The target was the transcription activator GCR1-like domain-containing protein from Mucorales.

Target sequence: MSRSLISVTDVWREYSVGLAGKPSIKSMEEQYGADWGKVDNRTESRFFTRRLPLYKKIESLSNERGISCEEAAQFLEFRRVSDKLSINQMCKLVADNQI

Starting antibody Fv, with heavy (HC) and light (LC) chains each numbered sequentially: VH: EVKLEESGGGLVQPGGSMKLSCAASGFAFSLLSLDWVRQSPEKGLEWVAEIVKIYGEEAIHYAESVKGRFTVSRDDSKSSVYLQMNSLRAEDTGIYYCSGNYGDYWGQGTLVTVSA VL: QVVLTQSPGIMSASPGEKVTITCSASSSVKAFYWFQQKPGTSPKLWIYSASKLASGVPARFRGSGSGTSYSLTISRMEAEDAATYYCQQRYGGLTTFGGGTKLEIK

The two are predicted to dock like this:
């Protein structure tokens, strides 16, 4: 997983399609389960767990507003930039049901 | 805080042309999805068009009643969206609103009157 | 194209009365919205996802429905609720509104 992504739309693209020729995070989760990293890759598992609320929020917003997941990610990116939030801050607010 | 302001309305004869502007103030205009919605006493609210930007690429959709006559465009350097209206008809008369992020933001509207 | 039919077109209610406004769709819709508009002002998003209240909407409002049948209910009418209410659906980049319901206070 990339630590350098700063936009919700890039985070969604990594999850849903994959970036730079790498497989999507979604497909890795589906093929190998929650432990798709190495046994000693505890940092990667924590990083995925932190972002999971954001992935789920994009999917729920897509259904709630009748828009694509890409449009939902764009909507949340607008909110992130407008509120001057990092991706990590956004993930925490979403996890706490504050967004 | 996003604020939207429409301008460019007025009186025009049938068959004429007019260009409306929607100016946004606030942050992150390039991420804002926008709709044009019009209102008349006869029809109430009527959706006209949308423009959204996905991964830097514009996606534009039109209501069937305006397709081929109206063109939406945006200029991010001016934080503005435009509606070019050609071959205007009496039924195009109404108040034209721009609306942002799927109805979260609305301008105050600009009146377009198409009359001989 | 999905046609939304609102009922009634106009109604009045006394303070404290329960109000129900309906909207039917010609076919199943994916996302369903309600907008409130007062005279001389722009529309406001009121309800989204059929039942979720927009920010600042009083708890006396409720949205419900699925498929082709939707309603907006005010549990106890207040004078400030007098307005025109529009239903809207959004499907595949195409959007349509209902004809509106003008709600007046007695």
């Amino acid at each position: 997983m990339s630590r350098s992504l700063i936009s919700v739309t890039d985070v969604w693209r990594e999850y849903s399609v994959g970036l730079a020729g790498k497989p999507s995070i979604k497909s890795m989760e589906e093929q190998y389960g929650a432990d798709w990293g190495k046994v000693d890759n505890r940092t990667e598992s924590r990083f995925f767990t932190r972002r999971l609320p954001l992935y789920k929020k994009i999917e729920s917003l897509s259904n709630e507003r009748g828009i694509s997941c890409e449009e939902a990610a764009q909507f949340l990116e607008f909110r992130r930039v407008s509120d001057k939030l990092s991706i990590n801050q956004m993930c925490k607010l979403v996890a706490d049901n504050q967004i | 805080e996003v604020k939207l302001e429409e301008s460019g309305g007025g009186l025009v004869q049938p068959g004429g042309s007019m260009k409306l502007s929607c100016a946004a103030s606030g942050f992150a205009f390039s991420l804002l999805s926008l709709d044009w919605v019009r209102q008349s006493p006869e029809k109430g609210l009527e959706w006209v068009a949308e423009i959204v930007k996905i991964y830097g690429e514009e996606a534009i959709h039109y209501a069937e009643s305006v397709k081929g006559r109206f063109t939406v465009s945006r200029d991010d350097s001016k934080s503005s969206v435009y509606l070019q209206m050609n071959s205007l008809r009496a039924e195009d008369t109404g108040i034209y609103y721009c609306s942002g992020n799927y109805g979260d933001y609305w301008g105050q509207g600009t009146l377009v009157t198409v009359s001989a | 194209q999905v046609v939304l039919t609102q009922s009634p077109g106009i109604m009045s209610a006394s303070p404290g009365e329960k109000v129900t406004i309906t909207c039917s769709a010609s076919s199943s819709v994916k996302a369903f919205y309600w907008f409130q508009q007062k005279p001389g002002t722009s529309p406001k998003l009121w309800i989204y996802s059929a039942s979720k209240l927009a920010s600042g909407v009083p708890a006396r409002f409720r949205g419900s429905g699925s498929g082709t049948s939707y309603s907006l209910t005010i549990s106890r009418m207040e004078a400030e609720d007098a307005a025109t209410y529009y239903c809207q659906q959004r499907y595949g980049g195409l959007t349509t509104f209902g004809g509106g319901t003008k709600l007046e206070i007695k």

All structures and effects on binding described here were computed, not measured.

## Design 1: HC Leu31Asn, LC Lys52Arg

HC Leu31, in CDR-H1, lay against target Glu77, Phe78 and Val81 and made a backbone hydrogen bond to Gln74. LC Lys52, in CDR-L2, formed a salt bridge with target Glu64.

In a word, the prediction for this pair was worse. The variant could not be placed reliably on the target. Arginine kept the positive charge, so putting polar asparagine against a hydrophobic patch seemed the likelier cause, although neither replacement was tested alone.

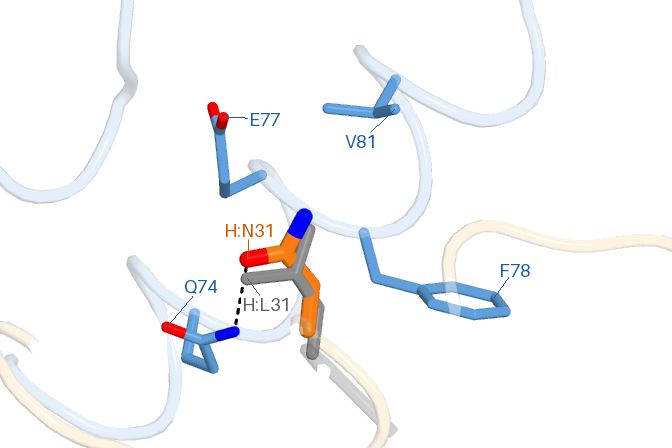
HC Leu31Asn, with the old side chain in gray, the new one in orange, and target Gln74, Glu77, Phe78 and Val81 in blue. The close-ups each come from a single predicted structure, whose polar contacts are dashed; the description keeps to bonds found in a majority of the models.

## Design 2: HC Ser30Arg, HC Leu32Phe

Both replacements were in CDR-H1, where Ser30 grazed target Gln74 and Leu32 rested against target Phe78.

The main finding was that they weakened the predicted interaction. The new contacts were uncertain. The larger side chains may have crowded a loop already close to the target helix.

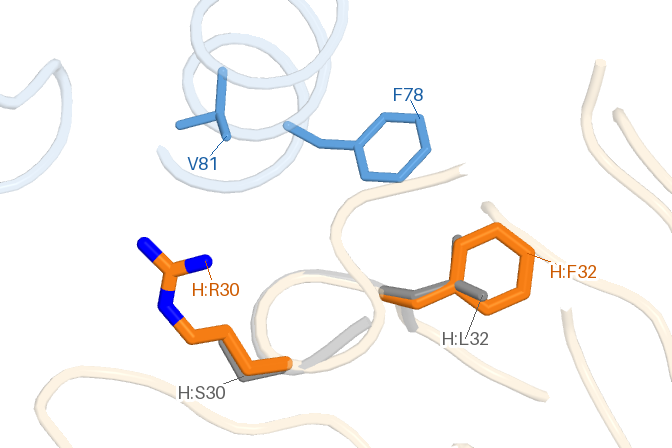
HC Leu32Phe and Ser30Arg beside target Phe78 and Val81.

## Design 3: HC Ala28Phe, HC Ile54Asp

HC Ala28, in CDR-H1, touched target Phe78 and Val81, while HC Ile54, in CDR-H2, lay along target Glu70 and Glu71.

The computed verdict was an impaired binder, with no dependable pose. Aspartate could have been repelled by the glutamates while giving up nonpolar contact with their carbon chains. Phenylalanine may also have been too large for the space alanine occupied.

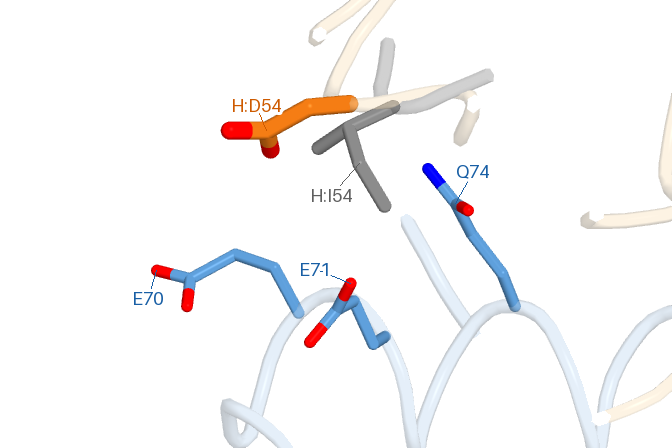
HC Ile54Asp with target Glu70, Glu71 and Gln74.

## Design 4: HC Tyr55Asn, LC Ala31Met

HC Tyr55, in CDR-H2, spanned target Thr9, Arg13 and Glu70. LC Ala31, in CDR-L1, sat against target Arg65.

Introducing these replacements lowered predicted binding and left the binder's position unresolved. Asparagine probably could not cover the same surface as the tyrosine ring, and methionine may have crowded the target arginine.

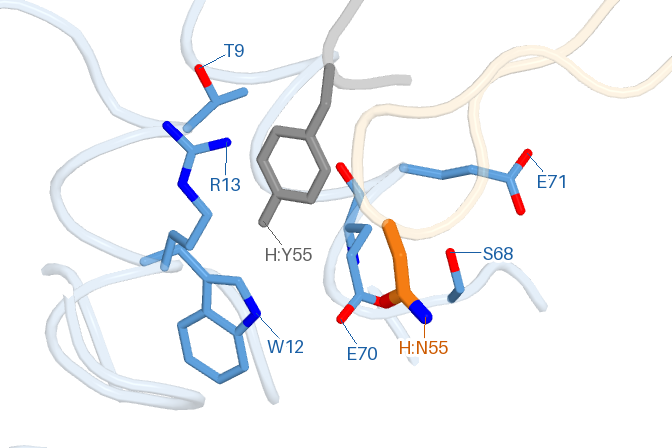
HC Tyr55Asn, laid onto the earlier design's pose, near target Thr9, Trp12, Arg13 and Glu70.

## Design 5: HC Ile54Asn, HC Tyr55Asp

Together, the original CDR-H2 neighbours covered target Thr9, Arg13, Glu70 and Glu71.

Summed up in a word, the modelled result was worse. No trustworthy contacts emerged. Although this part of the target is rich in charges, it seemed to favor broad nonpolar contact over short polar side chains.

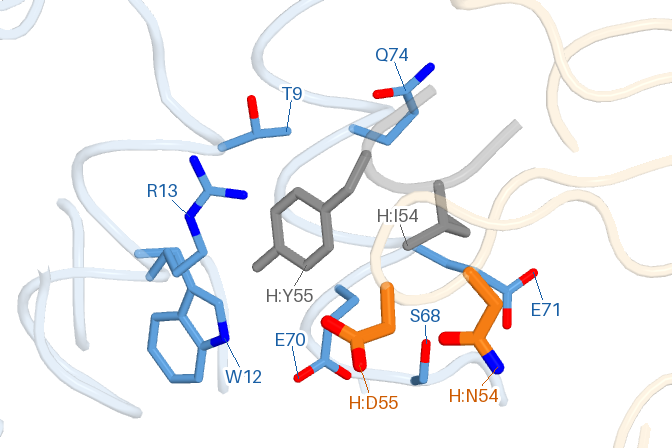
HC Ile54Asn and Tyr55Asp, overlaid on the earlier pose, with target Thr9, Arg13, Glu70 and Glu71.

## Design 6: HC Leu32Thr, LC Tyr48Ala

HC Leu32 contacted target Phe78, and LC Tyr48, a framework residue, brushed target Glu64 and Arg65.

The point to note was a weaker predicted interaction, so the starting sequence remained the best design so far. The complex was poorly defined. Threonine may have fitted the target ring less well than leucine, and removing the tyrosine may have left nearby loops unsupported.

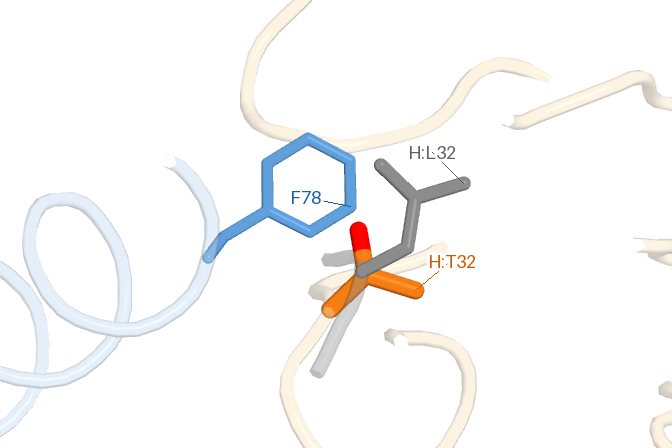
HC Leu32Thr next to target Phe78.

## Design 7: LC Lys30Arg, LC Gly92Asn

LC Lys30, in CDR-L1, only just reached target Asn63. LC Gly92, in CDR-L3, had no consistent contact with the target.

The predicted verdict was an improved binder, and both replacements were carried forward in the new best design so far. LC Arg30 hydrogen-bonded to target Asn63, and LC Asn92 made a backbone-to-backbone hydrogen bond with target Gly66. Arginine's longer reach and additional donors plausibly suited the target amide, while replacing flexible glycine may have steadied CDR-L3. Their contributions could not be separated.

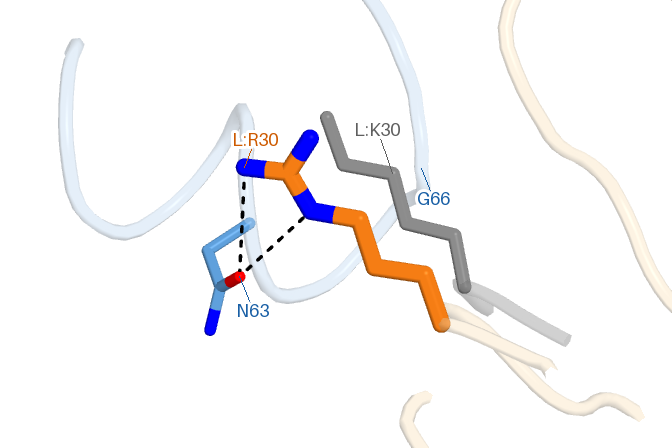
LC Lys30Arg with target Asn63 and Gly66.

## Design 8: HC Ala28Pro, HC Ile54Leu

HC Ala28 sat against target Phe78 and Val81, and HC Ile54 against target Glu70 and Glu71.

The one-word prediction was better, and this became the best design so far, with both replacements kept. HC Pro28 retained alanine's partners, while HC Leu54 kept the glutamates and also reached target Gln74. Elsewhere, HC Tyr55 gained a hydrogen bond to the backbone of target Thr9, and HC Tyr102 settled against target Glu71. Proline may have stiffened CDR-H1, or leucine's different branching may have seated CDR-H2 more closely.

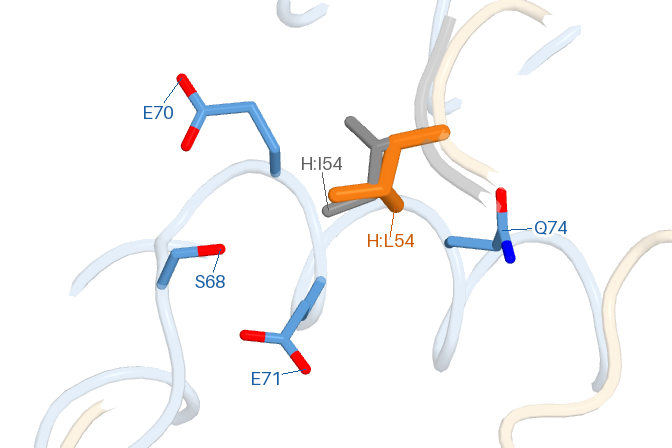
HC Ile54Leu among target Ser68, Glu70, Glu71 and Gln74.

## Design 9: HC Leu32Tyr, HC Tyr55Leu

HC Leu32 touched target Phe78. HC Tyr55 lay across target Thr9, Arg13 and Glu70, hydrogen-bonding to the Thr9 backbone.

Making these replacements sharply lowered expected binding, and no reliable arrangement was found. Leucine at HC 55 offered neither a ring nor a hydroxyl. At HC 32, tyrosine joined phenylalanine and threonine in unfavorable designs, suggesting a preference for leucine's shape, though each came with another replacement.

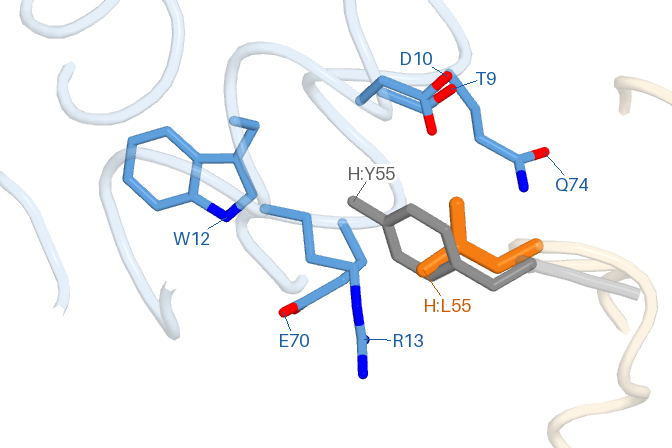
HC Tyr55Leu near target Thr9, Trp12, Arg13 and Glu70.

## Design 10: HC Leu54Ala, LC Tyr91Trp

HC Leu54 covered target Glu70, Glu71 and Gln74, while LC Tyr91, in CDR-L3, skimmed target Gly66.

What mattered here was a much weaker modelled interaction. HC Ala54 reached only target Glu70, and LC Trp91 stayed as marginal as the tyrosine. HC Tyr55 lost its hydrogen bond to target Thr9, and HC Tyr102 its close packing with target Glu71. This pattern pointed to the shortened HC side chain, without excluding a cost from tryptophan.

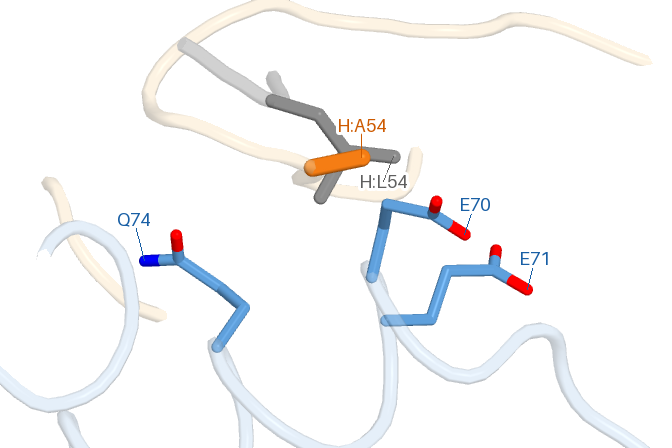
HC Leu54Ala facing target Glu70, Glu71 and Gln74.

## Design 11: HC Leu54Gly, LC Tyr48Lys

HC Leu54 rested on target Glu70, Glu71 and Gln74, and LC Tyr48 made glancing contact with target Glu64 and Arg65.

The computed verdict was a severely impaired binder whose placement was uncertain. Glycine removed the side chain altogether and probably loosened CDR-H2. Any attraction between the new lysine and target Glu64 apparently did not compensate.

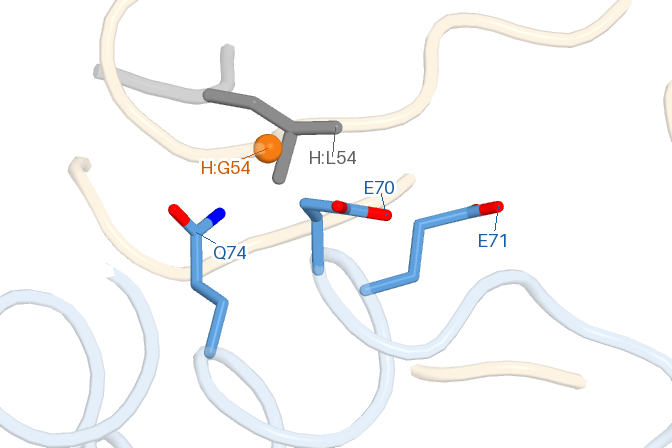
HC Leu54Gly, superimposed on the earlier pose, with target Glu70, Glu71 and Gln74.

## Design 12: HC Phe27Tyr, LC Arg30Tyr

HC Phe27, in CDR-H1, contacted target Val81, and LC Arg30 hydrogen-bonded to target Asn63.

Introducing the tyrosines greatly reduced predicted binding. Their contacts could not be assigned with confidence. A rigid ring at LC 30 may have been unable to reproduce arginine's hydrogen bond, and the added hydroxyl at HC 27 may have been awkward in nonpolar surroundings.

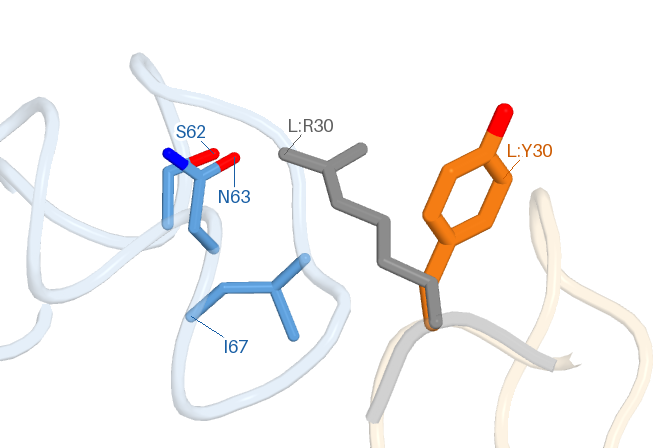
LC Arg30Tyr, laid onto the earlier pose, beside target Ser62, Asn63 and Ile67.

## Design 13: LC Arg90Ser, LC Tyr91Ser

In CDR-L3, Arg90 lightly touched target Arg65, Gly66 and Ile67, and LC Tyr91 grazed target Gly66.

Put briefly, the prediction was far worse, with no well-defined complex. Such faint original contacts did not explain so large a loss. The bulky side chains may instead have supported the loop or the pairing of HC and LC.

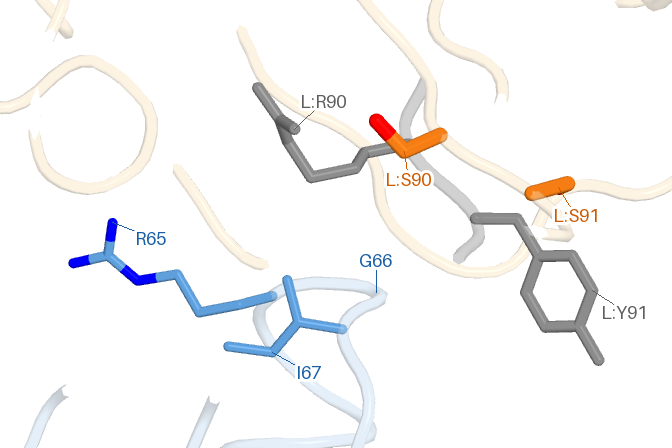
LC Arg90Ser and Tyr91Ser, overlaid on the earlier pose, with target Arg65, Gly66 and Ile67.

## Design 14: HC Leu54Lys, LC Ser49Lys

HC Leu54 lay against target Glu70, Glu71 and Gln74, and LC Ser49, in CDR-L2, against target Glu64.

The thing to know was that the predicted interaction weakened greatly. Both lysines were introduced near glutamates, yet no convincing pose resulted. As with the other HC 54 variants, a snug aliphatic fit seemed to matter more than charge, though crowding at LC 49 could also have contributed.

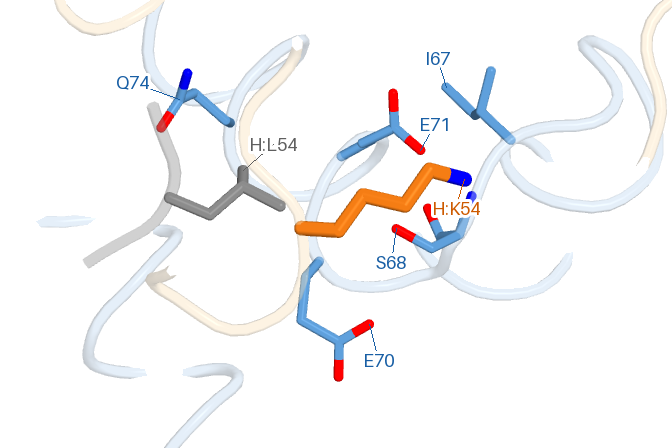
HC Leu54Lys, superimposed on the earlier pose, near target Glu70, Glu71 and Gln74.

## Design 15: HC Tyr55Met, LC Arg30Lys

HC Tyr55 contacted target Thr9, Arg13 and Glu70, with a hydrogen bond to the Thr9 backbone. LC Arg30, here returned to the starting lysine, hydrogen-bonded to target Asn63.

The modelled verdict was a much poorer binder. HC Met55 kept target Arg13 and Glu70 but lost Thr9, and LC Lys30 made no lasting contact. Packing also disappeared between HC Leu31 and target Gln74, and between HC Tyr102 and target Glu71. Losing hydrogen bonds from both chains probably loosened the wider interface.

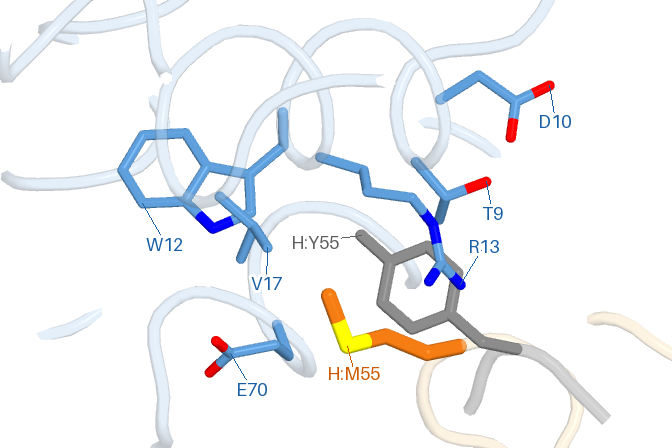
HC Tyr55Met with target Thr9, Trp12, Arg13 and Glu70.

## Design 16: HC Tyr102Gln, LC Tyr33Phe

HC Tyr102, in CDR-H3, nestled among target Ile67, Glu71 and Phe75 and hydrogen-bonded to Glu71. LC Tyr33, in CDR-L1, lay against target Arg65 and hydrogen-bonded to its backbone.

Introducing this pair lowered predicted binding by a wide margin. HC Gln102 touched target Arg65 and Ile67, while LC Phe33 stayed against target Arg65 without the hydrogen bond. New backbone hydrogen bonds linked HC Tyr55 to target Gln74 and HC Asn101 to target Arg65. However, HC Val2 lost target Phe78, HC Pro28 lost target Val81, and HC Leu31 lost its bond to target Gln74. The binder appeared to have shifted, suggesting that one or both tyrosines had held it in register.

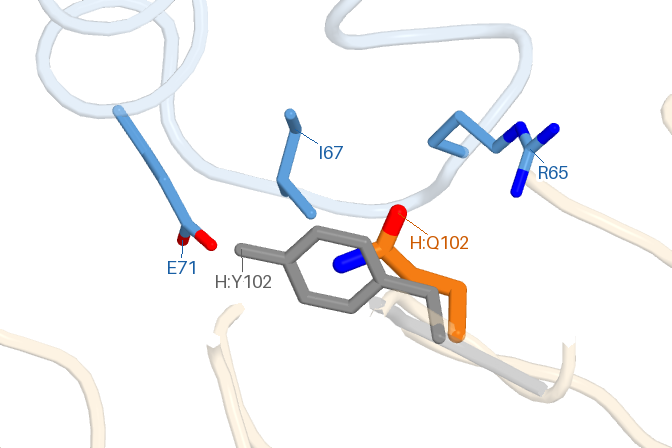
HC Tyr102Gln, with the old binder laid onto the new pose, beside target Arg65, Ile67 and Glu71.

## Design 17: LC Phe32Leu, LC Thr95Ala

Neither LC Phe32, in CDR-L1, nor LC Thr95, in CDR-L3, touched the target consistently.

In a word, the prediction was better, and both replacements were kept. The new residues made no persistent target contact either. Elsewhere, HC Phe27 gained contact with target Phe78, HC Asp104 with target Phe75, and LC Tyr48 packed more closely against target Arg65. Direct contacts did not explain the gain, which may have come from repacking within the antibody.

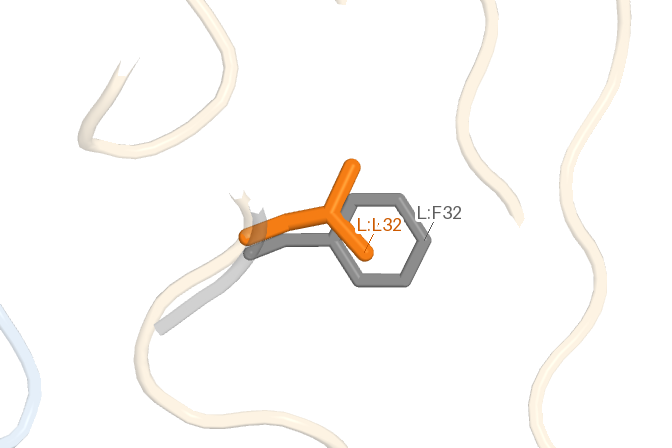
LC Phe32Leu, with no target residue near enough to be drawn.

## The resulting complex

Design 17 was the best overall, carrying HC Ala28Pro and Ile54Leu with LC Lys30Arg, Phe32Leu, Gly92Asn and Thr95Ala. It was predicted to be far better than the start, and its interface was modelled with moderate confidence.

Final sequence: VH: EVKLEESGGGLVQPGGSMKLSCAASGFPFSLLSLDWVRQSPEKGLEWVAEIVKLYGEEAIHYAESVKGRFTVSRDDSKSSVYLQMNSLRAEDTGIYYCSGNYGDYWGQGTLVTVSA VL: QVVLTQSPGIMSASPGEKVTITCSASSSVRALYWFQQKPGTSPKLWIYSASKLASGVPARFRGSGSGTSYSLTISRMEAEDAATYYCQQRYNGLATFGGGTKLEIK

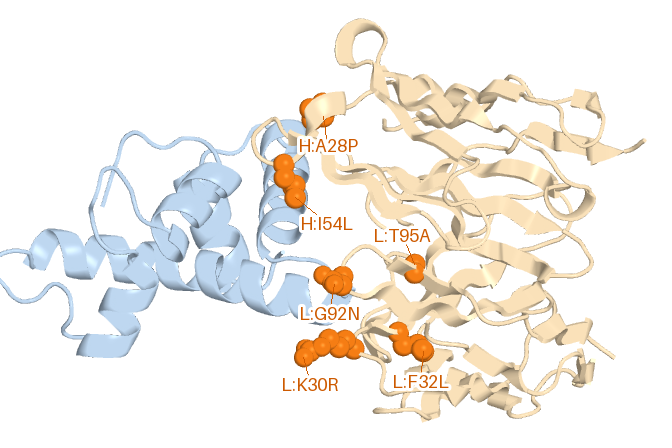
The whole final complex, with the target in pale blue, the binder in pale orange, and side chains that differ from the start as orange spheres.

## What the predictions favored

Around target Phe78 and Val81, the predictions favored a hydrophobic surface built from HC Phe27, Pro28, Leu31 and Leu32, flanked by HC Val2 and Tyr105. Beside target Glu70 and Glu71, they favored leucine at HC 54 and tyrosines at HC 55 and 102, whose rings supplied packing and whose hydroxyls supplied hydrogen bonds.

From target Asn63 to Gly66, the preferred contacts were more polar: hydrogen bonds from LC Arg30, Tyr33 and the Asn92 backbone, and salt bridges from LC Lys52 to target Glu64 and from HC Asp104 to target Arg65.

Because replacements always came in pairs, individual preferences remained inferences. The predictions argued against small, polar or charged residues at HC 54, against replacing the interface tyrosines, and against adding bulk or polarity to the hydrophobic face of CDR-H1. They also disfavored trimming LC Arg90 and Tyr91 together, and placing lysines beside the target's glutamates at the expense of fit.